Side-chain swaps in a nanobody directed at an acyl carrier protein

The surface covered by the binder was a helical patch on a type II acyl carrier protein from Actinomycetes, where charged side chains lay among small and branched nonpolar ones. The binder was a nanobody (VHH), whose three variable loops are called CDR1, CDR2 and CDR3.

Target sequence: MTQAPLDVRAQTARLVVEVVTEILPGVDPQLIGGKRHLKDLGADSVDRVEIIAALLDRTRVDAPMSDFSDLPDIDSLIDFLSGAPR

Starting nanobody sequence: QVQLVESGGGLVQPGGSLRLSCAASGIESIIVYSGWYRQAPGKQRELVARSFIRLKASYADSVKGRFTISRDNDKSTVYLQMNSLKPEDTAVYYCNIIIYILEDDGLIHSWGQGTQVTVSS

The two are predicted to dock like this:
Amino acid sequence: MTQAPLDVRAQTARLVVEVVTEILPGVDPQLIGGKRHLKDLGADSVDRVEIIAALLDRTRVDAPMSDFSDLPDIDSLIDFLSGAPR
Amino acid sequence: QVQLVESGGGLVQPGGSLRLSCAASGIESIIVYSGWYRQAPGKQRELVARSFIRLKASYADSVKGRFTISRDNDKSTVYLQMNSLKPEDTAVYYCNIIIYILEDDGLIHSWGQGTQVTVSS
Repeated sequence: MTQAPLDVRAQTARLVVEVVTEILPGVDPQLIGGKRHLKDLGADSVDRVEIIAALLDRTRVDAPMSDFSDLPDIDSLIDFLSGAPR
Repeated sequence: QVQLVESGGGLVQPGGSLRLSCAASGIESIIVYSGWYRQAPGKQRELVARSFIRLKASYADSVKGRFTISRDNDKSTVYLQMNSLKPEDTAVYYCNIIIYILEDDGLIHSWGQGTQVTVSS
């Protein structure tokens, strides 16, 4: 029930930028966030799988990949990862 | 329809080895993600190993150096080689794969039914 501390969310947001940049190197890092979906940044389905898998690895979140298929935007992705049990 | 067939589990002595297999059948398929998870009685499921297309595979700390994830794309099969097995490795092991469907840029998420690994002292 307790929301994640702000520093955890900020760390998660930075990891999302890092991973997205590694997999989609042409994307402007300032665009990685907000109400954009990863597909809006040019990620195809394989790119999105690899981004999410890498994020699960780096955050040590133990959620199945299917939990991410309905997330509407990058803010939701950050919120999910920062609030999930480890 | 894609179906997963897990195999390779069983009873083994401490220090022994087992190789788990998770074969996808049905559609000709490209595996773009694979993971192995395990669940011991009374415990939560935990990640054991993940395999990626472009990034290095990763492992739980408890299995690093002993377990190796791999795949054979020609057979649409994912493997977990488990060496130096310990009683604490006893669990039901589940494979989880994501299969890419070229026709519609689609993904299929699939879980195996689980295979028991028992390491008896």

Nothing was measured at the bench, and every structure and outcome below was computed. Residues were numbered sequentially along each chain, without an antibody numbering scheme. Each step made one or more swaps in the running best and was compared with it. The starting design, which could not be placed on the target with confidence, was the first running best.

(1) The swap F52→N in CDR2 underperformed in silico. It replaced a large aromatic ring with a small polar amide. Neither version had a reliable position on the target, so the decline could not be traced to any contact, and the starting design was kept.

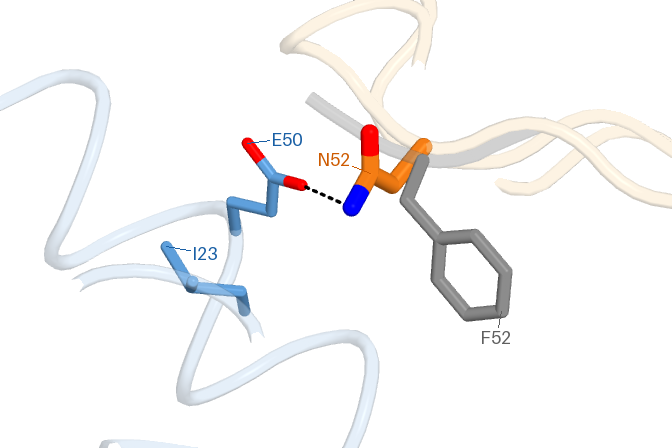
F52→N near target I23 and E50, with the old binder laid onto the new pose and, as in all close-ups, the old side chain gray, the new one orange and target residues blue. Here and below, any dashes link polar atoms that lie close in one sampled model; the text follows the consensus of the predictions, so the two can differ.

(2) With R54→G, also in CDR2, the design came out behind in the prediction. Glycine removed a positive charge and allowed the backbone more freedom, either of which might have mattered. The placement was uncertain before and after, and the swap was dropped.

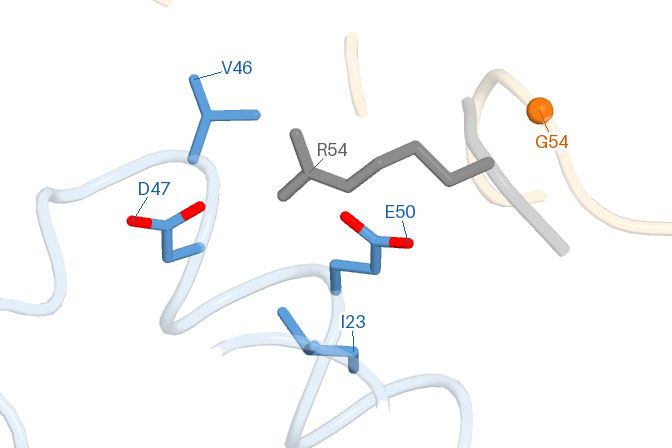
R54→G with target I23, V46, D47 and E50.

(3) Y59→R, further along CDR2, underperformed the running best in silico. Trading an aromatic side chain for a long, positively charged one did not settle the nanobody on the target. There were no dependable contacts to explain the result, and tyrosine stayed.

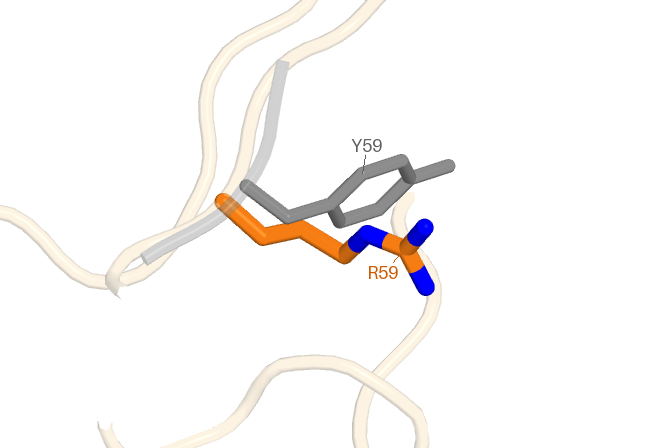
Y59→R, with no target residue near enough to be drawn.

(4) Y33→E in CDR1 came out behind the starting design in the prediction. A negative charge might have been unwelcome near a surface with several acidic residues of its own, but this was conjecture, since the binding geometry remained unresolved. The swap was not retained.

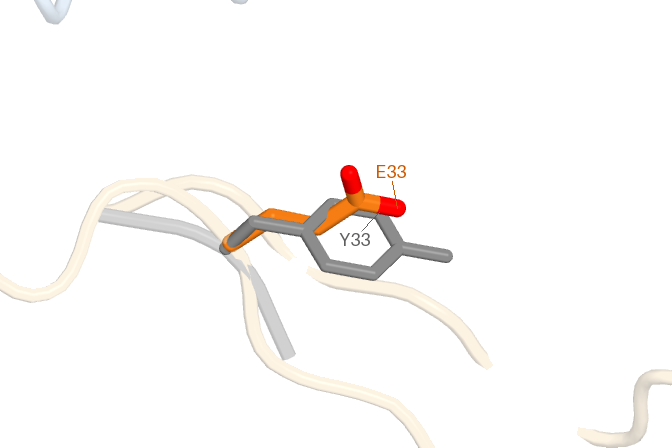
Y33→E, with the old binder laid onto the new pose and no target residue within drawing range.

(5) After Y33→L, the modelled interface improved. The nanobody now took up a credible position, with its L33 resting against target V49 and A53. A compact nonpolar side chain probably suited this small hydrophobic patch better than either the bulky tyrosine or the charged glutamate. This design became the running best.

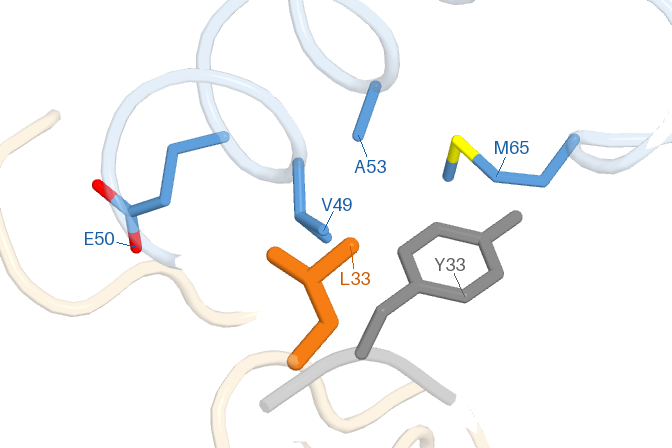
Y33→L with target V49, E50, A53 and M65.

(6) S58→T in CDR2 left the prediction essentially unchanged. The binder's serine had formed a hydrogen bond with target D57, whereas threonine simply lay against that residue. In CDR3, binder Y100 also lost its contact with target V46. The even outcome suggested that the hydrogen bond was dispensable, and the running best kept serine.

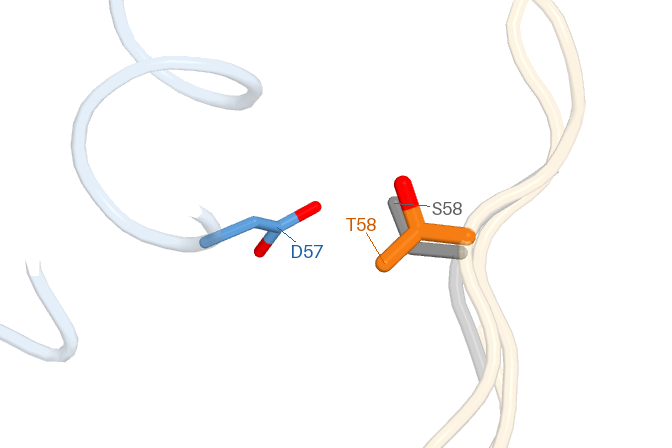
S58→T beside target D57.

(7) R50→V in CDR2 came out level with the running best in silico. Binder R50 had leaned on target D57 and formed a salt bridge with it, while valine only grazed it. Binder L33 also lost target V49. At the same time, binder R54 gained a salt bridge to target E50, and binder L55 a backbone hydrogen bond to the same residue. These gains may have offset the losses, but with no net advantage the swap was set aside.

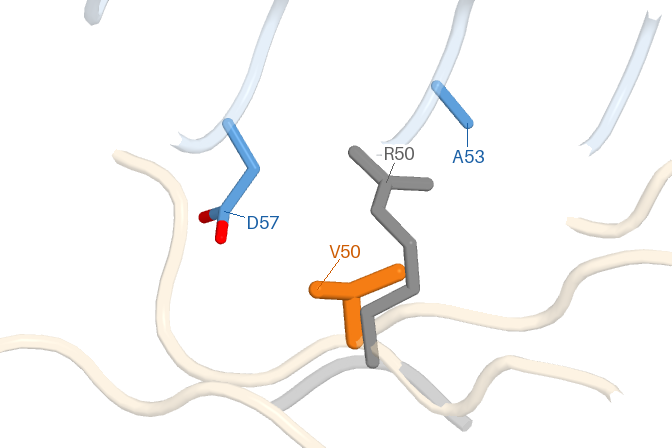
R50→V with target A53 and D57.

(8) The modelled interface deteriorated with F52→L. In the running best, the binder's phenylalanine lay across target E50, A53 and A54, and with leucine the complex could no longer be placed reliably. Alanines leave a shallow surface on a helix, which a broad ring could plausibly cover better than a smaller, branched side chain. Phenylalanine was retained.

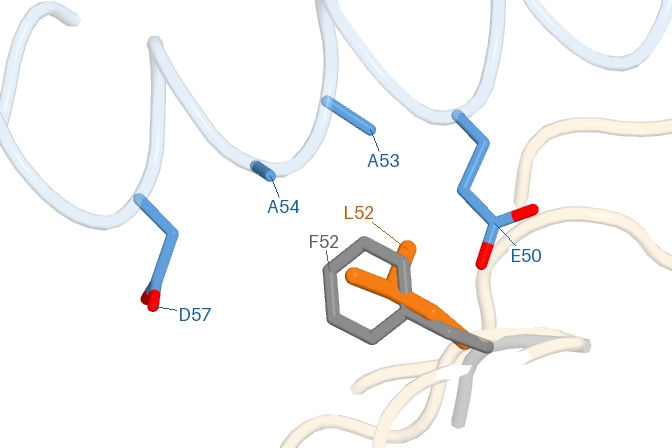
F52→L with target E50, A53, A54 and D57.

(9) The pair R50→S/I98→Y, in CDR2 and CDR3 respectively, came out behind in the prediction. It removed the arginine that paired with target D57 and put a large ring where isoleucine had only brushed target V49 and M65. No dependable placement survived. Valine had been tolerated at binder position 50, which made crowding by the tyrosine a possibility, but the two effects could not be separated. Neither swap was kept.

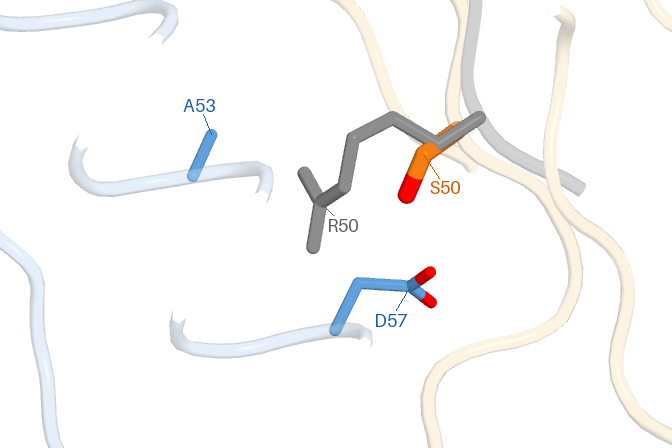
R50→S, one of the two swaps, with target A53 and D57.

(10) F52→K underperformed in silico. The ring's contacts with target E50, A53 and A54 gave way to an uncertain placement. Although lysine could in principle have paired with a nearby acidic residue, its thin, flexible chain was apparently no substitute for an aromatic face. The running best was unchanged.

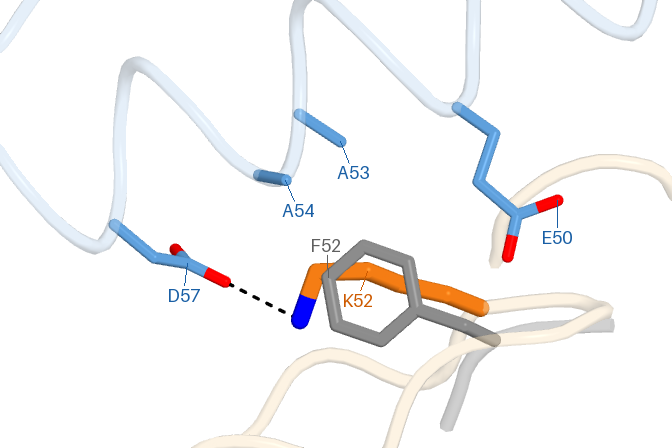
F52→K with target E50, A53, A54 and D57.

(11) R54→K outperformed the running best in silico and was carried forward. Like the arginine, binder K54 made a salt bridge to target D47 and a backbone hydrogen bond to target E50, and it added a contact with target I23. The slimmer lysine seemed to fit against this nonpolar neighbour while preserving the charge pair. Glycine, which had come out behind in the starting design, could have offered neither the charge nor the packing.

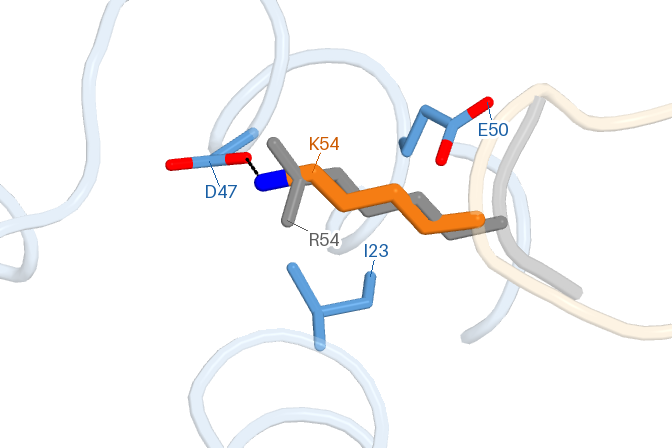
R54→K with target I23, D47 and E50.

(12) With F52→I, the modelled interface deteriorated sharply, and the swap was rejected. Phenylalanine had again covered target E50, A53 and A54, whereas the isoleucine variant had no trustworthy position. Together with the leucine result, this implied that hydrophobicity alone was insufficient here and that the size and flatness of the ring mattered.

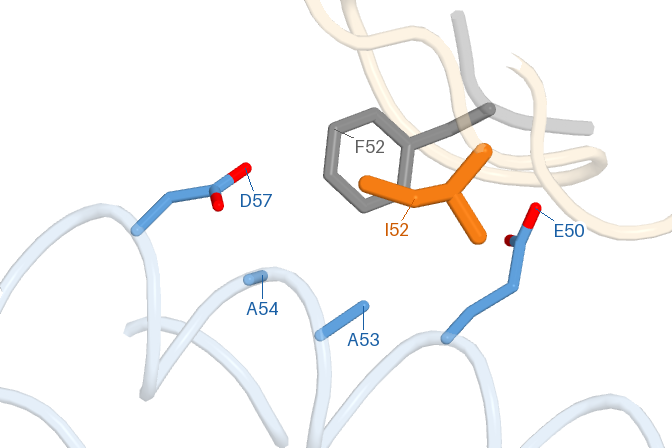
F52→I with target E50, A53, A54 and D57, the variant laid onto the earlier design's pose.

(13) S58→E came out behind in the prediction. The binder's serine now made only glancing contact with target D57, and glutamate formed a salt bridge with target R58 as the nanobody shifted. Binder V32 and L55 gained contacts with target E50, and binder Y100 reached target V49. However, binder L33 and L107 both lost target V49, and binder F52 lost target A53. The new charge pair apparently did not repay the disturbed packing, so serine stayed.

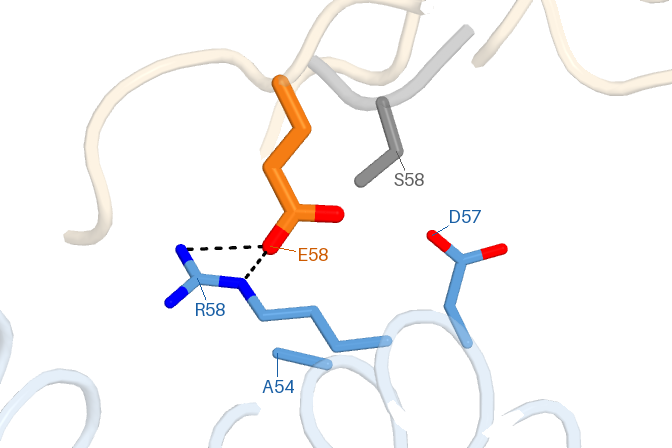
S58→E with target A54, D57 and R58.

(14) R50→Y underperformed the running best in silico and was discarded. Tyrosine gave up the salt bridge and made only slight contact with target D57. The nanobody moved, taking its L33 off target V49 and A53 and onto D57, while binder L55 gained a backbone hydrogen bond to target E50 and binder Y100 met target V49. Because valine had lost the same salt bridge without penalty, displacement by the bulky ring was the likelier cause.

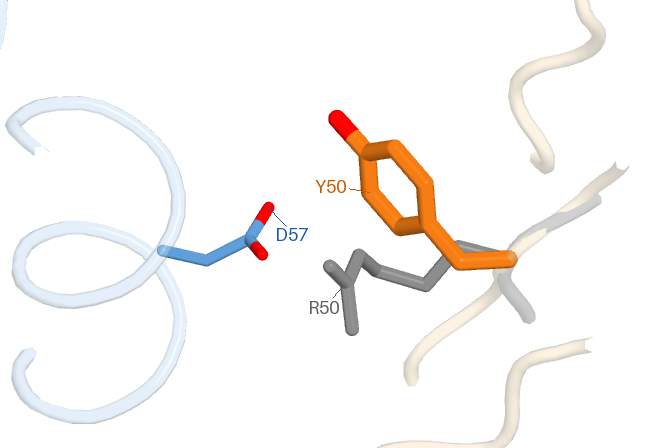
R50→Y beside target D57, with the old binder laid onto the new pose.

(15) The modelled interface deteriorated after L55→F/D105→I, in CDR2 and CDR3 respectively. Phenylalanine kept the leucine's contacts with target E22 and I23 and added a backbone hydrogen bond to target E50. Binder D105 had skimmed target S45, whereas isoleucine touched nothing consistently. Nearby, binder I53 lost its packing against target E50, and binder K54 lost target I23. The larger ring may have unsettled its neighbours, although neither swap was tested alone. Both were dropped.

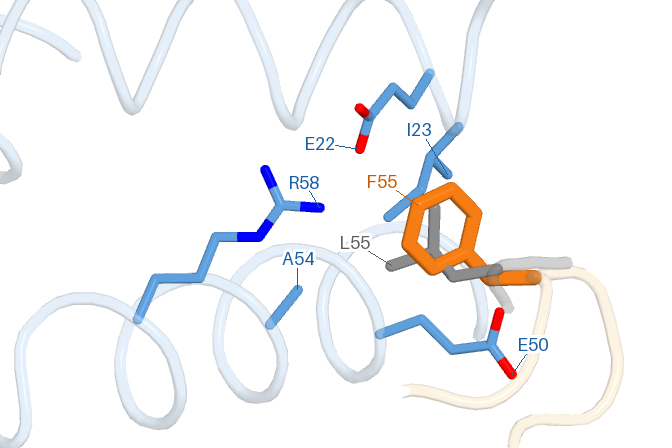
L55→F, one of the two swaps, with target E22, I23, E50, A54 and R58.

(16) A57→T/L107→V came out ahead in the prediction and became the running best. Binder position 57, in CDR2, had no lasting target contact as either residue. In CDR3, binder L107 had touched target V49, and valine touched both V49 and M65. Binder V32 gained packing against target E50 and binder L55 a backbone hydrogen bond to it, while binder L33 lost target V49 and binder I53 lost its packing on target E50. The shorter valine may have seated CDR3 more closely, but an indirect contribution from threonine could not be excluded.

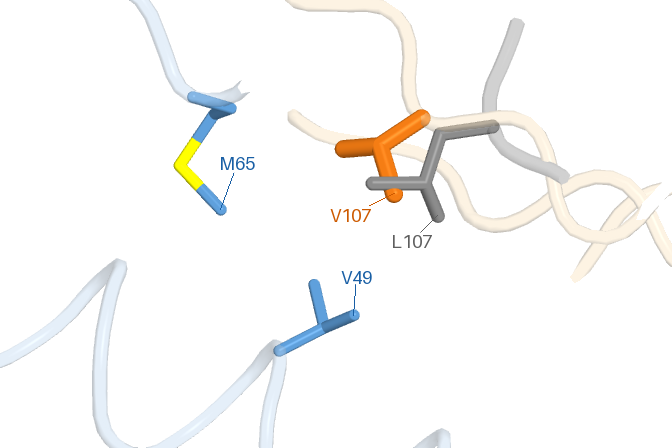
L107→V, one of the two swaps, with target V49 and M65.

The best design overall carried Y33→L/R54→K/A57→T/L107→V. It outperformed the starting nanobody by a wide margin in silico, although its modelled interface was only moderately confident.

Final nanobody sequence: QVQLVESGGGLVQPGGSLRLSCAASGIESIIVLSGWYRQAPGKQRELVARSFIKLKTSYADSVKGRFTISRDNDKSTVYLQMNSLKPEDTAVYYCNIIIYILEDDGVIHSWGQGTQVTVSS

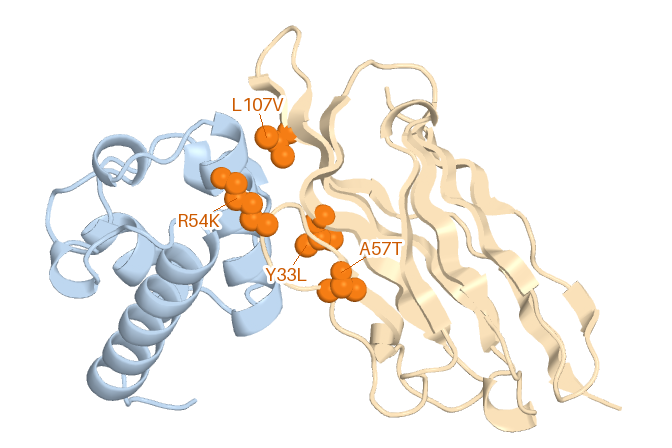
The whole final complex, with the target in pale blue, the binder in pale orange and the side chains that differ from the start as orange spheres.

The predictions favored a binder that covered the helical face around target V49, E50, A53 and A54 with closely fitting nonpolar side chains. The clearest preference was for phenylalanine at binder position 52, where asparagine, leucine, lysine and isoleucine all came out behind. Beside it, leucine was preferred at position 33, ending up against target A53. Binder V32 met target V49 and E50, and CDR3 extended the cover, with I98 on target A53, Y100 on target S45 and V46, and V107 on target V49 and M65. The valine at 107 was supported only in combination with T57.

For the target's acidic residues, the predictions favored lysine at binder position 54, which paired with target D47 while touching target I23. The backbone of binder residues 53 to 55 hydrogen-bonded to target E50, and binder L55 lay against target E22, I23 and E50. Binder R50 paired with target D57, though valine served about as well, and position 58 accepted either serine or threonine.

The predictions disfavored glutamate at binder positions 33 and 58, tyrosine at 50, glycine at 54 and arginine at 59. Larger rings at 55 and 98 were also suspect, though each was tried only alongside another swap. Above all, they argued against giving up the aromatic ring at 52, or adding a charge pair or bulk that pulled the binder's nonpolar side chains away from target A53.